Designing an antibody Fv against phosphoribosyl-AMP cyclohydrolase

This site on phosphoribosyl-AMP cyclohydrolase asks a binder to handle two kinds of chemistry at close quarters. A helix carrying both acidic and basic side chains ends in a turn with exposed backbone, and beside it lie leucine, valine and proline surfaces. An antibody has to cover the greasy parts while replacing the water it strips from the polar ones. All the structures and binding effects here are computed predictions, and none comes from an experiment.

Target sequence: MSPIPDLTYNADGLIPCIVQDVDTREVLMMAWMNAESLRLTLERGETVFWSRSRQELWHKGATSGNTQTLVNLRYDCDADTVLALVHPAGPACHTGERTCFYRSFDQGVSPAEIG

Starting Fv: VH: QVQLQESGPGLVKPSETLSLTCTVSGFSVSDYLLHWVRQAPGKGLEWLGVIRGSGYSHYNTPFTSRLTISVDTSKNQFSLKLSSVTAADTAVYYCARAELLAFAHWGQGTLVTVSS VL: EIVLTQSPDFQSVTPKEKVTITCRASQSVTYGVHWYQQKPDQSPKLLIKHTSESASGIPSRFSGSGSGTDFTLTINSLEAEDAATYYCQQTNILTSTFGQGTKLEIK

The two are predicted to dock like this:
């Protein structure tokens, strides 16, 4: 019996992973995993994703030090989405923001900034 | 081939700090979850804590105030310090490597005796 | 905290007999239960991982089963070399606990 449940991967062999700060409950980012990156996430105790653009494994924070220590893994009722509860060591976003979801549809920026 | 080996003093005085090092070969400490387990003479296995290559650790609840687990990725080692020891801390101490959460590889164990 | 309770604590057995050791968890375990064999003055040896998967090099007479809170290690035809103490374990990503152990002796 595998420690990884029967998950529903999409046609490209990928499953989305929502990353949430376990203490603040803030959603930090979403990224894609394949079966190998999920296995490595469990093995290392830190998030490992699959980069669709680079077609390679992405060890979050391997260079920057902004690792995401795994506390728990959950999956949704359809088994087609993974939730990783983490302690982040630093910003989740490459822009330096704590969360990749720092922009709002209604964030009060001027039309020139949005444009 | 995967190997783990505990080292450190076999005798520690009460109230002092027990300090052990696990030296590993055949893998990088940064790639696996690494654990400390102990066994008092004639008793069962007791899990102490886990550490990752990032240095993030988590301890069994009774030990949270006394236990420090650390990792040195440059030396490929991880370590245990247990402060304020008593005779109850006399045990064989093991380091272990998890493979998908099962402890597939163990050190040989080292007996630490806490005695005046 | 998840508590694992093994049964029996001790069993004296005859070679070739079938032996069953149980492990009950105080609550459901996510990643199943692992089983270890430990002989005197030796490190624990992984027998069964993730409830039912044999570890590398383990004789086929050892098998594991169970789900939820109830798990079993079975030795189908006991050999003299199987005299040892057996431990179940649960491990999640942060923590782990062991059962108290089951000692098997040869009659």
């Amino acid at each position: 019996m595998s420690p990884i449940p029967d998950l529903t991967y999409n046609a490209d062999g990928l499953i989305p992973c929502i990353v949430q700060d376990v203490d603040t409950r803030e959603v930090l980012m979403m990224a894609w995993m394949n079966a190998e990156s999920l296995r490595l996430t469990l093995e290392r105790g830190e998030t490992v994703f699959w980069s669709r653009s680079r077609q390679e494994l992405w060890h979050k924070g391997a260079t920057s030090g902004n690792t995401q220590t795994l506390v728990n893994l959950r999956y949704d009722c359809d088994a087609d989405t993974v939730l990783a509860l983490v302690h982040p060591a630093g910003p989740a976003c490459h822009t330096g923001e704590r969360t990749c979801f720092y922009r709002s549809f209604d964030q009060g920026v001027s039309p020139a900034e949005i444009g | 081939q995967v190997q783990l080996q505990e080292s450190g003093p076999g005798l520690v005085k009460p109230s002092e700090t027990l300090s052990l090092t696990c030296t590993v070969s055949g893998f990088s400490v940064s790639d696996y979850l690494l654990h400390w387990v102990r066994q008092a003479p004639g008793k069962g296995l007791e899990w102490l804590g886990v550490i990752r290559g990032s240095g993030y650790s988590h301890y069994n609840t009774p030990f949270t105030s006394r236990l420090t687990i650390s990792v040195d990725t440059s030396k490929n080692q991880f370590s245990l310090k247990l402060s304020s020891v008593t005779a109850a801390d006399t045990a064989v101490y093991y380091c272990a490597r998890a493979e998908l959460l099962a402890f597939a590889h163990w050190g040989q164990g080292t007996l630490v005796t806490v005695s005046s | 905290e998840i508590v694992l309770t093994q049964s029996p604590d001790f069993q004296s057995v005859t070679p070739k007999e079938k032996v069953t050791i149980t492990c009950r968890a105080s609550q459901s375990v996510t990643y199943g239960v692992h089983w270890y064999q430990q002989k005197p003055d030796q490190s624990p040896k992984l027998l069964i991982k993730h409830t039912s998967e044999s570890a590398s090099g383990i004789p086929s007479r050892f098998s594991g089963s169970g789900s939820g809170t109830d798990f079993t290690l079975t030795i189908n035809s006991l050999e003299a070399e199987d005299a040892a103490t057996y431990y179940c374990q649960q491990t999640n990503i942060l923590t782990s606990t062991f059962g108290q152990g089951t000692k098997l002796e040869i009659k």

H: and L: mark the binder's heavy and light chains, and residues without a prefix belong to the target. Numbering runs sequentially along each chain rather than by an antibody scheme.

At the start, H:Leu33 and H:Leu100 hydrogen bond to Glu43 through their backbones, while H:Asp31 forms a salt bridge with Arg44. CDR-H2 covers the turn after the helix and the neighbouring strands, and L:Ile93 lies against Leu42 and the stretch from Leu70 to Leu73. Each mutant is made from, and compared with, the best design so far.

Swapping H:Ala98 to Arg in CDR-H3 gives a poorer predicted binder. Alanine only grazes Glu43, and arginine merely brushes Leu42 and Glu43 without forming a salt bridge. Meanwhile H:Arg52 trades its hydrogen bonds to the Gly45 and Leu70 backbones for polar contacts with Glu46 and Thr69, and H:Ser54 loses its bond to Glu46. The long side chain may be unsettling its surroundings while adding little itself.

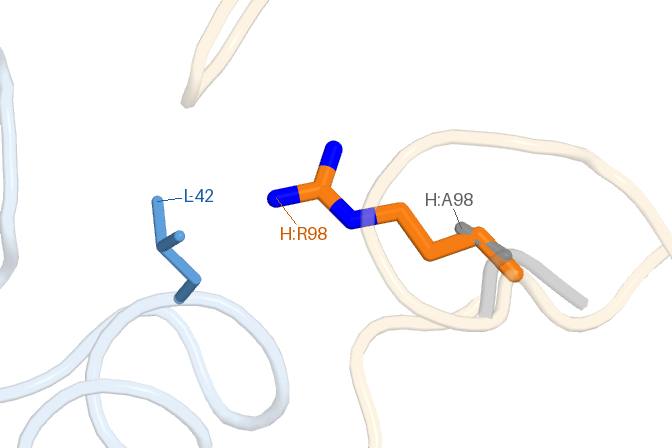
H:Ala98 to Arg near target Leu42, with the old side chain in gray, the new one in orange and the target in blue. Only one of the repeated predictions is pictured each time, with dashes for its possible hydrogen bonds; the text goes by what most predictions agree on, which may be fewer bonds.

A mutant combining H:Leu100 to Tyr with L:Glu53 to Asp is a much poorer predicted binder. In CDR-H3, leucine nestles among Pro3, Arg39, Leu42 and Glu43. Tyrosine keeps the backbone bond and adds a hydrogen bond to Arg39, but stops packing against Leu42 and Glu43, and H:Leu101 also leaves Leu42. The CDR-L2 aspartate gains a hold on Met1. A poor fit of the ring is plausible, though the swaps cannot be judged separately.

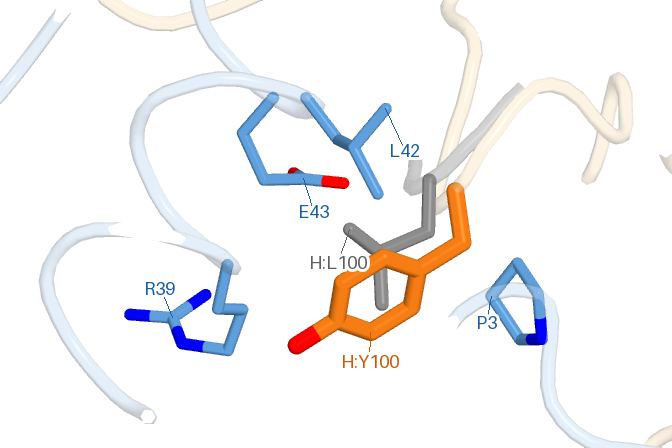
H:Leu100 to Tyr among target Pro3, Arg39, Leu42 and Glu43.

With L:Tyr31 to Phe in CDR-L1, predicted binding is essentially unchanged. The ring stays against Leu42 and loses contact with Pro3, suggesting that neither that contact nor the hydroxyl matters much. Tyrosine stays.

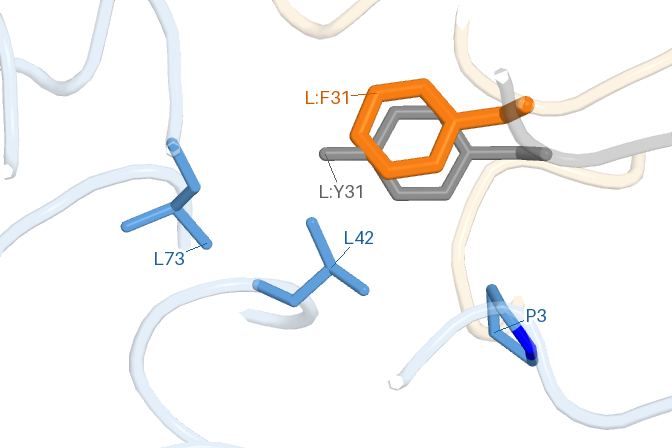
L:Tyr31 to Phe with target Pro3, Leu42 and Leu73.

Changing H:Leu100 to Arg and H:Leu101 to Ile together makes a far poorer predicted binder. Both leucines touch Leu42 beforehand, but the mutant cannot be placed reliably on the target, so there are no new contacts to read. Putting a positive charge on a nonpolar patch beside Arg39 could be costly, as could a beta-branched neighbour in the loop.

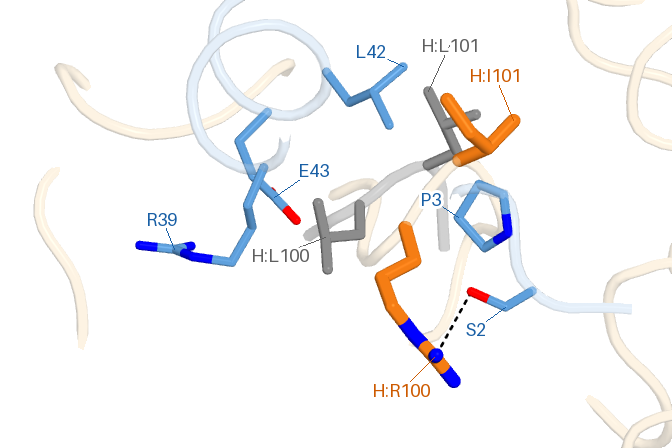
H:Leu100 to Arg and H:Leu101 to Ile with target Ser2, Pro3, Arg39, Leu42 and Glu43.

The pairing of H:Tyr56 to Phe with H:Leu100 to Ile is a poorer predicted binder. In CDR-H2, phenylalanine still rests on Thr69 and His87 but has no hydroxyl to hydrogen bond with the histidine. Isoleucine keeps the leucine's partners, although H:Leu101 slips off Leu42. The missing bond, the altered branching or both may be responsible.

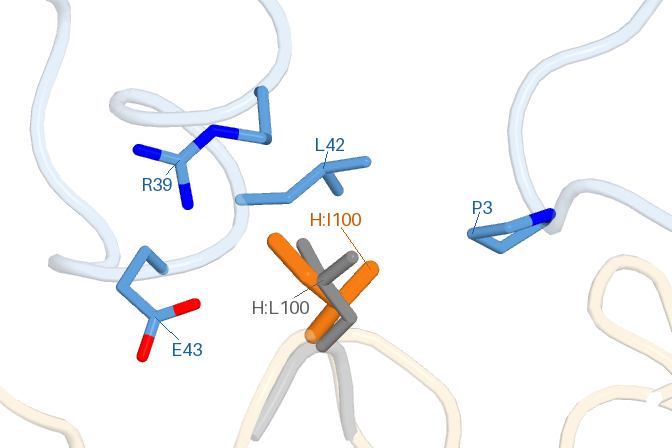
H:Leu100 to Ile beside target Pro3, Arg39, Leu42 and Glu43.

Lengthening H:Asp31 to Glu in CDR-H1 leaves a comparable predicted binder, and the swap is not kept. The salt bridge with Arg44 disappears, and glutamate only skims Glu43 and Arg44. That bridge seems to contribute little, as is common when water competes for both charges.

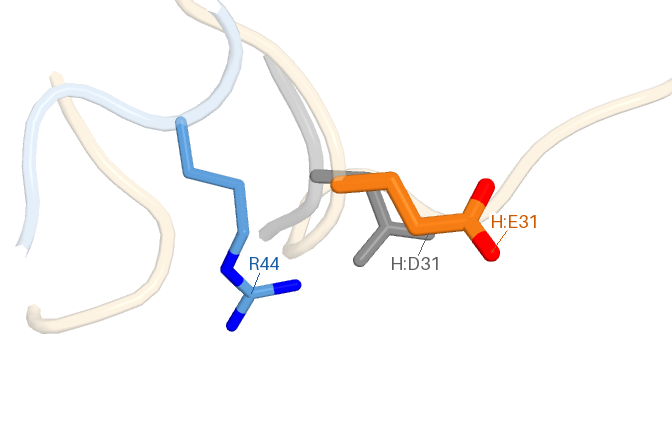
H:Asp31 to Glu next to target Arg44.

H:Ala98 to Lys, made alongside L:Thr51 to Ser, yields a poorer predicted binder. Lysine hardly reaches Glu43, and the CDR-L2 position has no lasting target contact with either residue. As with arginine at H:98, H:Arg52 shifts to a salt bridge with Glu46 and H:Ser54 loses its bond there. The recurrence points to a long basic side chain disturbing CDR-H2, without clearing the serine.

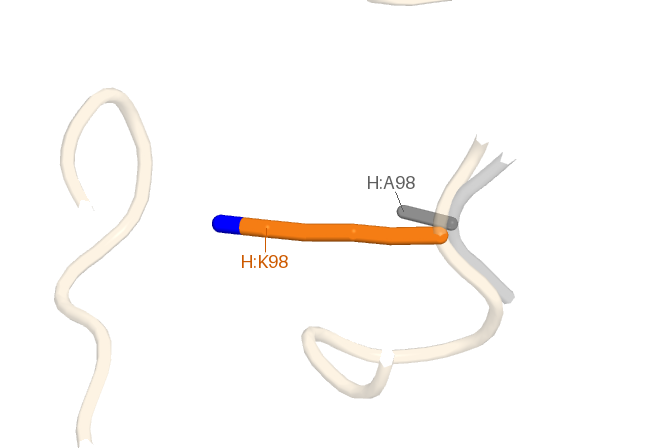
H:Ala98 to Lys, with no target residue close enough to be drawn.

Taking H:Glu99 to Tyr produces a much poorer predicted binder. This CDR-H3 glutamate makes only glancing contact with Glu43, yet the mutant has no dependable bound arrangement. The contacts do not explain the loss, though a role in shaping the loop is possible.

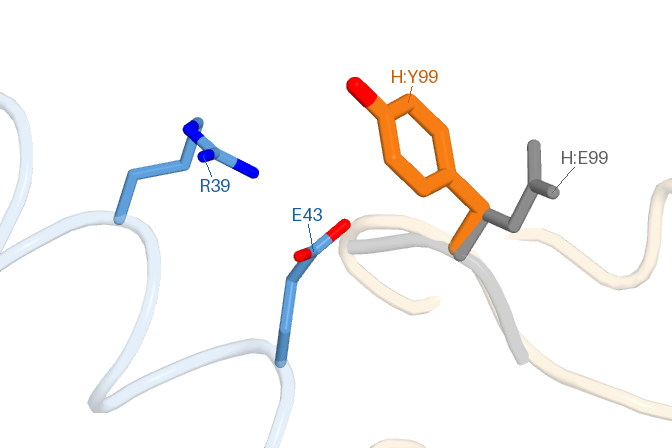
H:Glu99 to Tyr near target Arg39 and Glu43.

In CDR-L2, L:His50 to Glu plus L:Ser52 to Trp is a far poorer predicted binder. Histidine originally leans on Pro3 and serine just reaches Met1, while the mutant's placement is too uncertain to interpret. A carboxylate is an unpromising partner for a proline ring, and tryptophan might crowd the target's N-terminus, but both explanations are guesses.

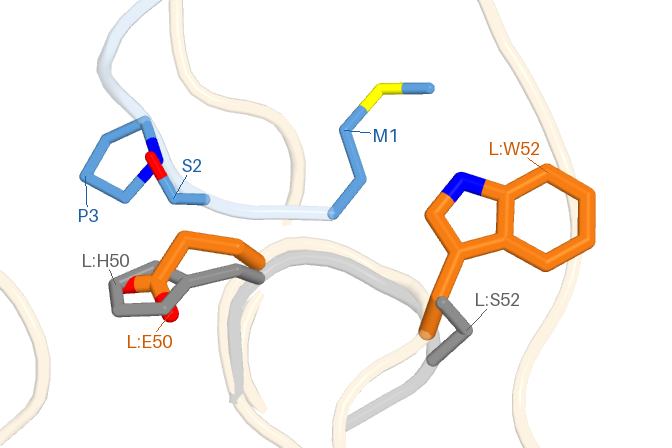
L:His50 to Glu and L:Ser52 to Trp with target Met1, Ser2 and Pro3.

Combining H:Asp31 to Asn with H:Tyr32 to Phe gives neither a better nor a poorer predicted binder. A neutral hydrogen bond to Arg44 replaces the salt bridge, and phenylalanine lies against Glu43 as tyrosine does. Again the charge at H:31 looks dispensable. Neither swap is carried forward.

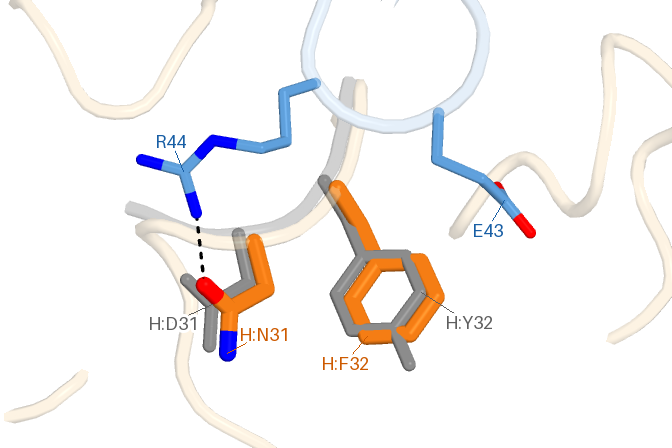
H:Asp31 to Asn and H:Tyr32 to Phe facing target Glu43 and Arg44.

On its own, H:Tyr32 to Phe is an equivalent predicted binder and is set aside. Packing against Glu43 survives, so the ring appears to do this job without help from the hydroxyl.

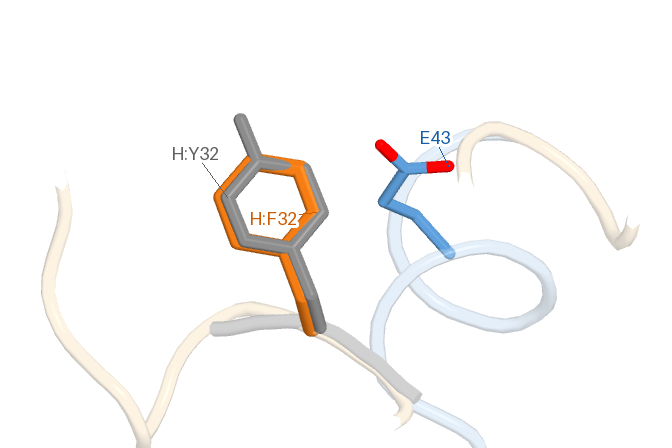
H:Tyr32 to Phe against target Glu43.

The mutant carrying H:Leu34 to Met and L:Ile93 to Met is a better predicted binder and becomes the best design so far. H:34, in CDR-H1, has no persistent target contact before or after. In CDR-L3, methionine keeps Leu42, Leu70 and Val71 but gives up Asn72 and Leu73, and both CDR-H3 leucines come away from Leu42. These losses do not explain a gain, which might instead come from packing within the antibody. They also warn against blaming the earlier H:100 results on Leu42 alone.

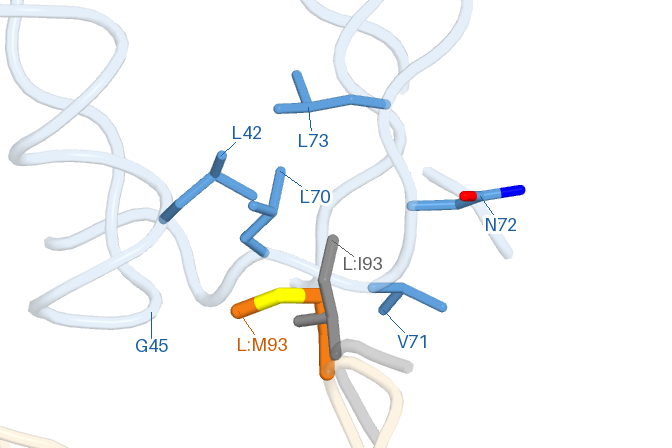
L:Ile93 to Met with target Leu42, Gly45 and Leu70 through Leu73.

Shortening H:Arg52 to Asn in CDR-H2 makes a much better predicted binder. Arginine hydrogen bonds to the backbones of Gly45 and Leu70 and lies against Glu46 and Thr69. Asparagine drops those bonds, stays against Glu46 and hydrogen bonds to Thr69. Around it, H:Ser54 gains a bond to Thr67 and L:Leu94 settles onto Thr69. The compact amide probably lets neighbouring residues seat more closely, and it avoids the cost of partly burying a charge. This swap joins both methionines in the best design so far.

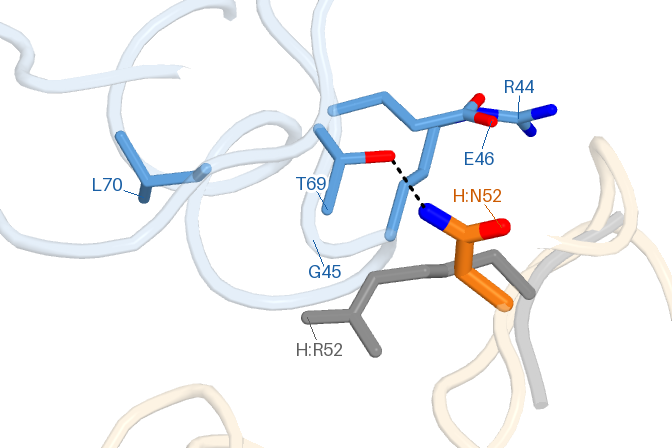
H:Arg52 to Asn among target Arg44, Gly45, Glu46, Thr69 and Leu70.

A far poorer predicted binder results from H:Leu33 to Asp. This CDR-H1 leucine shares a backbone hydrogen bond with Glu43 and covers Arg44 and Gly45, whereas the mutant finds no trustworthy placement. The end of a helix exposes carbonyl oxygens, and Glu43 and Glu46 are nearby, so a carboxylate is likely to be repelled here.

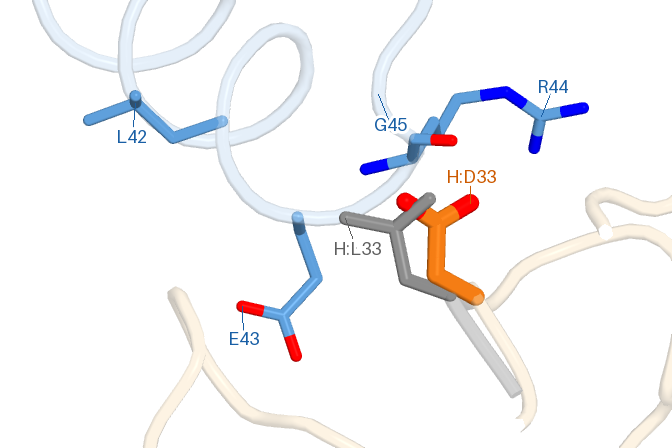
H:Leu33 to Asp, laid onto the earlier design's pose, with target Leu42, Glu43, Arg44 and Gly45.

Predicted binding holds level when the swap is L:Glu53 to Tyr. Both side chains rest against Met1 despite their different chemistry, which suggests a tolerant position at the edge of the interface. Glutamate is retained.

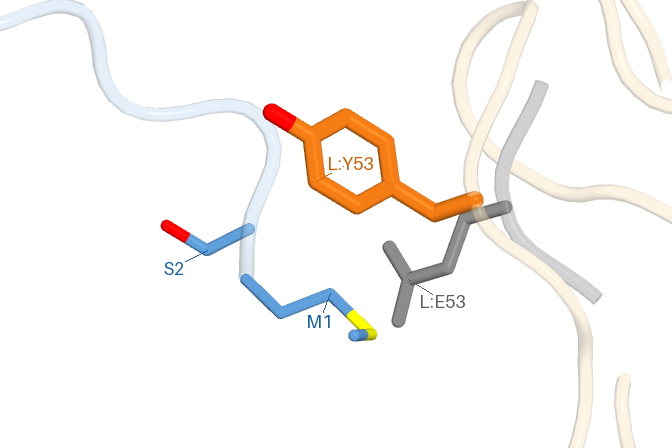
L:Glu53 to Tyr beside target Met1 and Ser2.

Together, H:Tyr32 to Asn and L:Met93 to Tyr make a poorer predicted binder. Asparagine exchanges ring packing on Glu43 for a hydrogen bond, while the new tyrosine keeps methionine's partners and extends to Asn72 and Leu73. Touching more residues evidently does not guarantee a gain. Since phenylalanine is tolerated at H:32, losing the ring may be the cost, but tyrosine could also be too bulky at L:93.

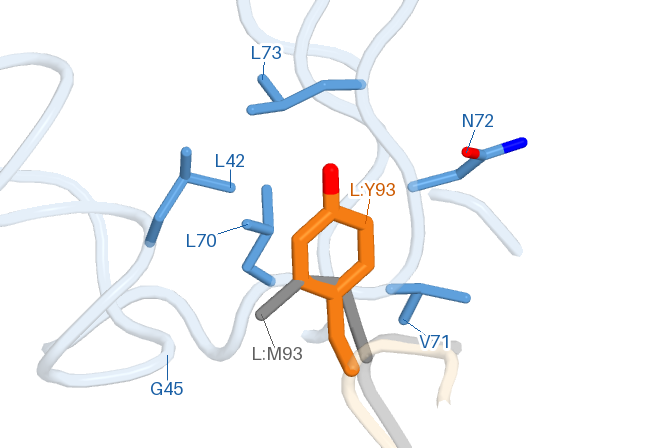
L:Met93 to Tyr with target Leu42, Gly45 and Leu70 through Leu73.

With L:His50 to Tyr and L:Met93 to Ile, the Fv is a better predicted binder, and both swaps are kept. Histidine at this stage touches Pro3 and hydrogen bonds to the Met1 backbone, whereas tyrosine lies along Met1, Ser2 and Pro3. The restored isoleucine regains Asn72, H:Leu101 returns to Leu42, and H:Asn52 adds a bond to the Gly45 backbone. Broader cover of the N-terminus is a reasonable explanation, though the isoleucine may share the credit.

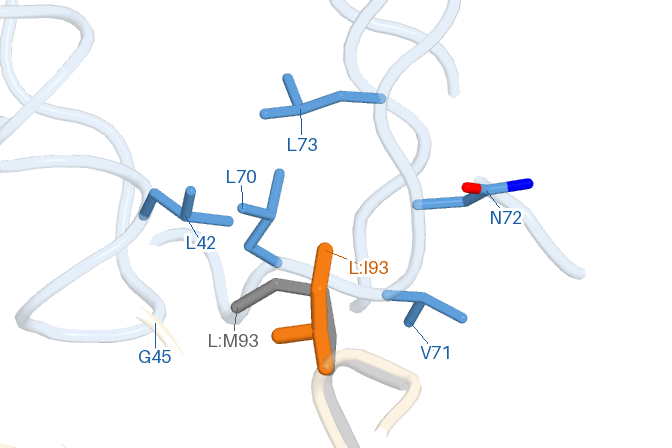
L:Met93 to Ile with target Leu42, Gly45 and Leu70 through Leu73.

Changing H:Ser30 to Thr in CDR-H1 gives a similar predicted binder, so serine remains. Either residue hydrogen bonds to Arg44 through its backbone, which presumably makes the extra methyl group unimportant.

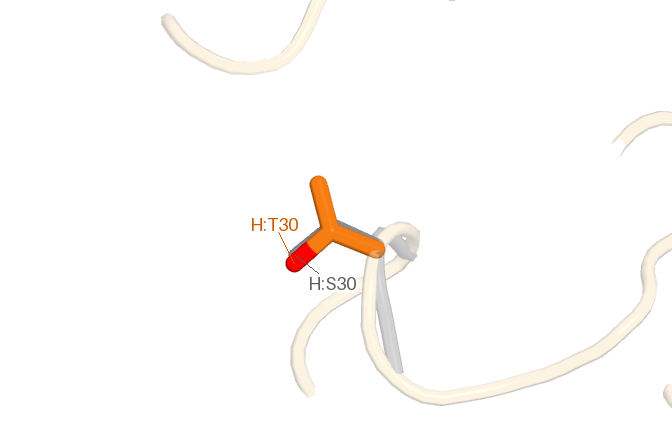
H:Ser30 to Thr, with no target residue near enough to be drawn.

The best design overall carries H:Leu34 to Met, H:Arg52 to Asn and L:His50 to Tyr, with L:Ile93 back as it began. It is a much better predicted binder than the starting Fv, and its interface is modelled with confidence.

Its sequence: VH: QVQLQESGPGLVKPSETLSLTCTVSGFSVSDYLMHWVRQAPGKGLEWLGVINGSGYSHYNTPFTSRLTISVDTSKNQFSLKLSSVTAADTAVYYCARAELLAFAHWGQGTLVTVSS VL: EIVLTQSPDFQSVTPKEKVTITCRASQSVTYGVHWYQQKPDQSPKLLIKYTSESASGIPSRFSGSGSGTDFTLTINSLEAEDAATYYCQQTNILTSTFGQGTKLEIK

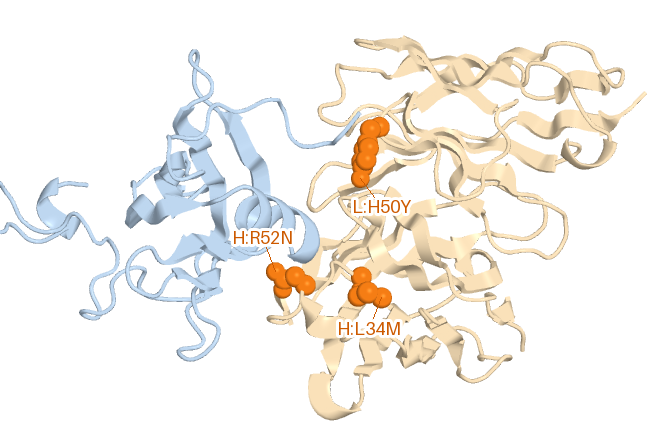
The whole final complex, with the target in pale blue, the binder in pale orange and the side chains that differ from the start as orange spheres.

For this target, the predictions favor leucines at H:33 and H:100, wrapping the end of the helix while their backbones bond to Glu43. Their clearest preference for a new residue is a short, neutral amide over arginine at H:52, flanked by H:Ser54 and H:Tyr56 bonding to Thr67 and His87. On the light chain they favor an aliphatic residue at L:93 against Leu42, Leu70 and Val71, and tyrosine at L:50 along the N-terminus, although these, like methionine at H:34, are only tested in combination. A ring at H:32 appears worth keeping, while H:30, H:31, L:31 and L:53 accept the swaps tried.

The predictions argue against an acid at H:33, a long basic side chain at H:98 and tyrosine in place of H:Glu99. Paired swaps also cast doubt on aromatic or charged residues at H:100, and on an acid at L:50 with a bulky residue at L:52. Despite the charges on this site, the models favor close nonpolar packing and short, neutral hydrogen bonding groups over added charge.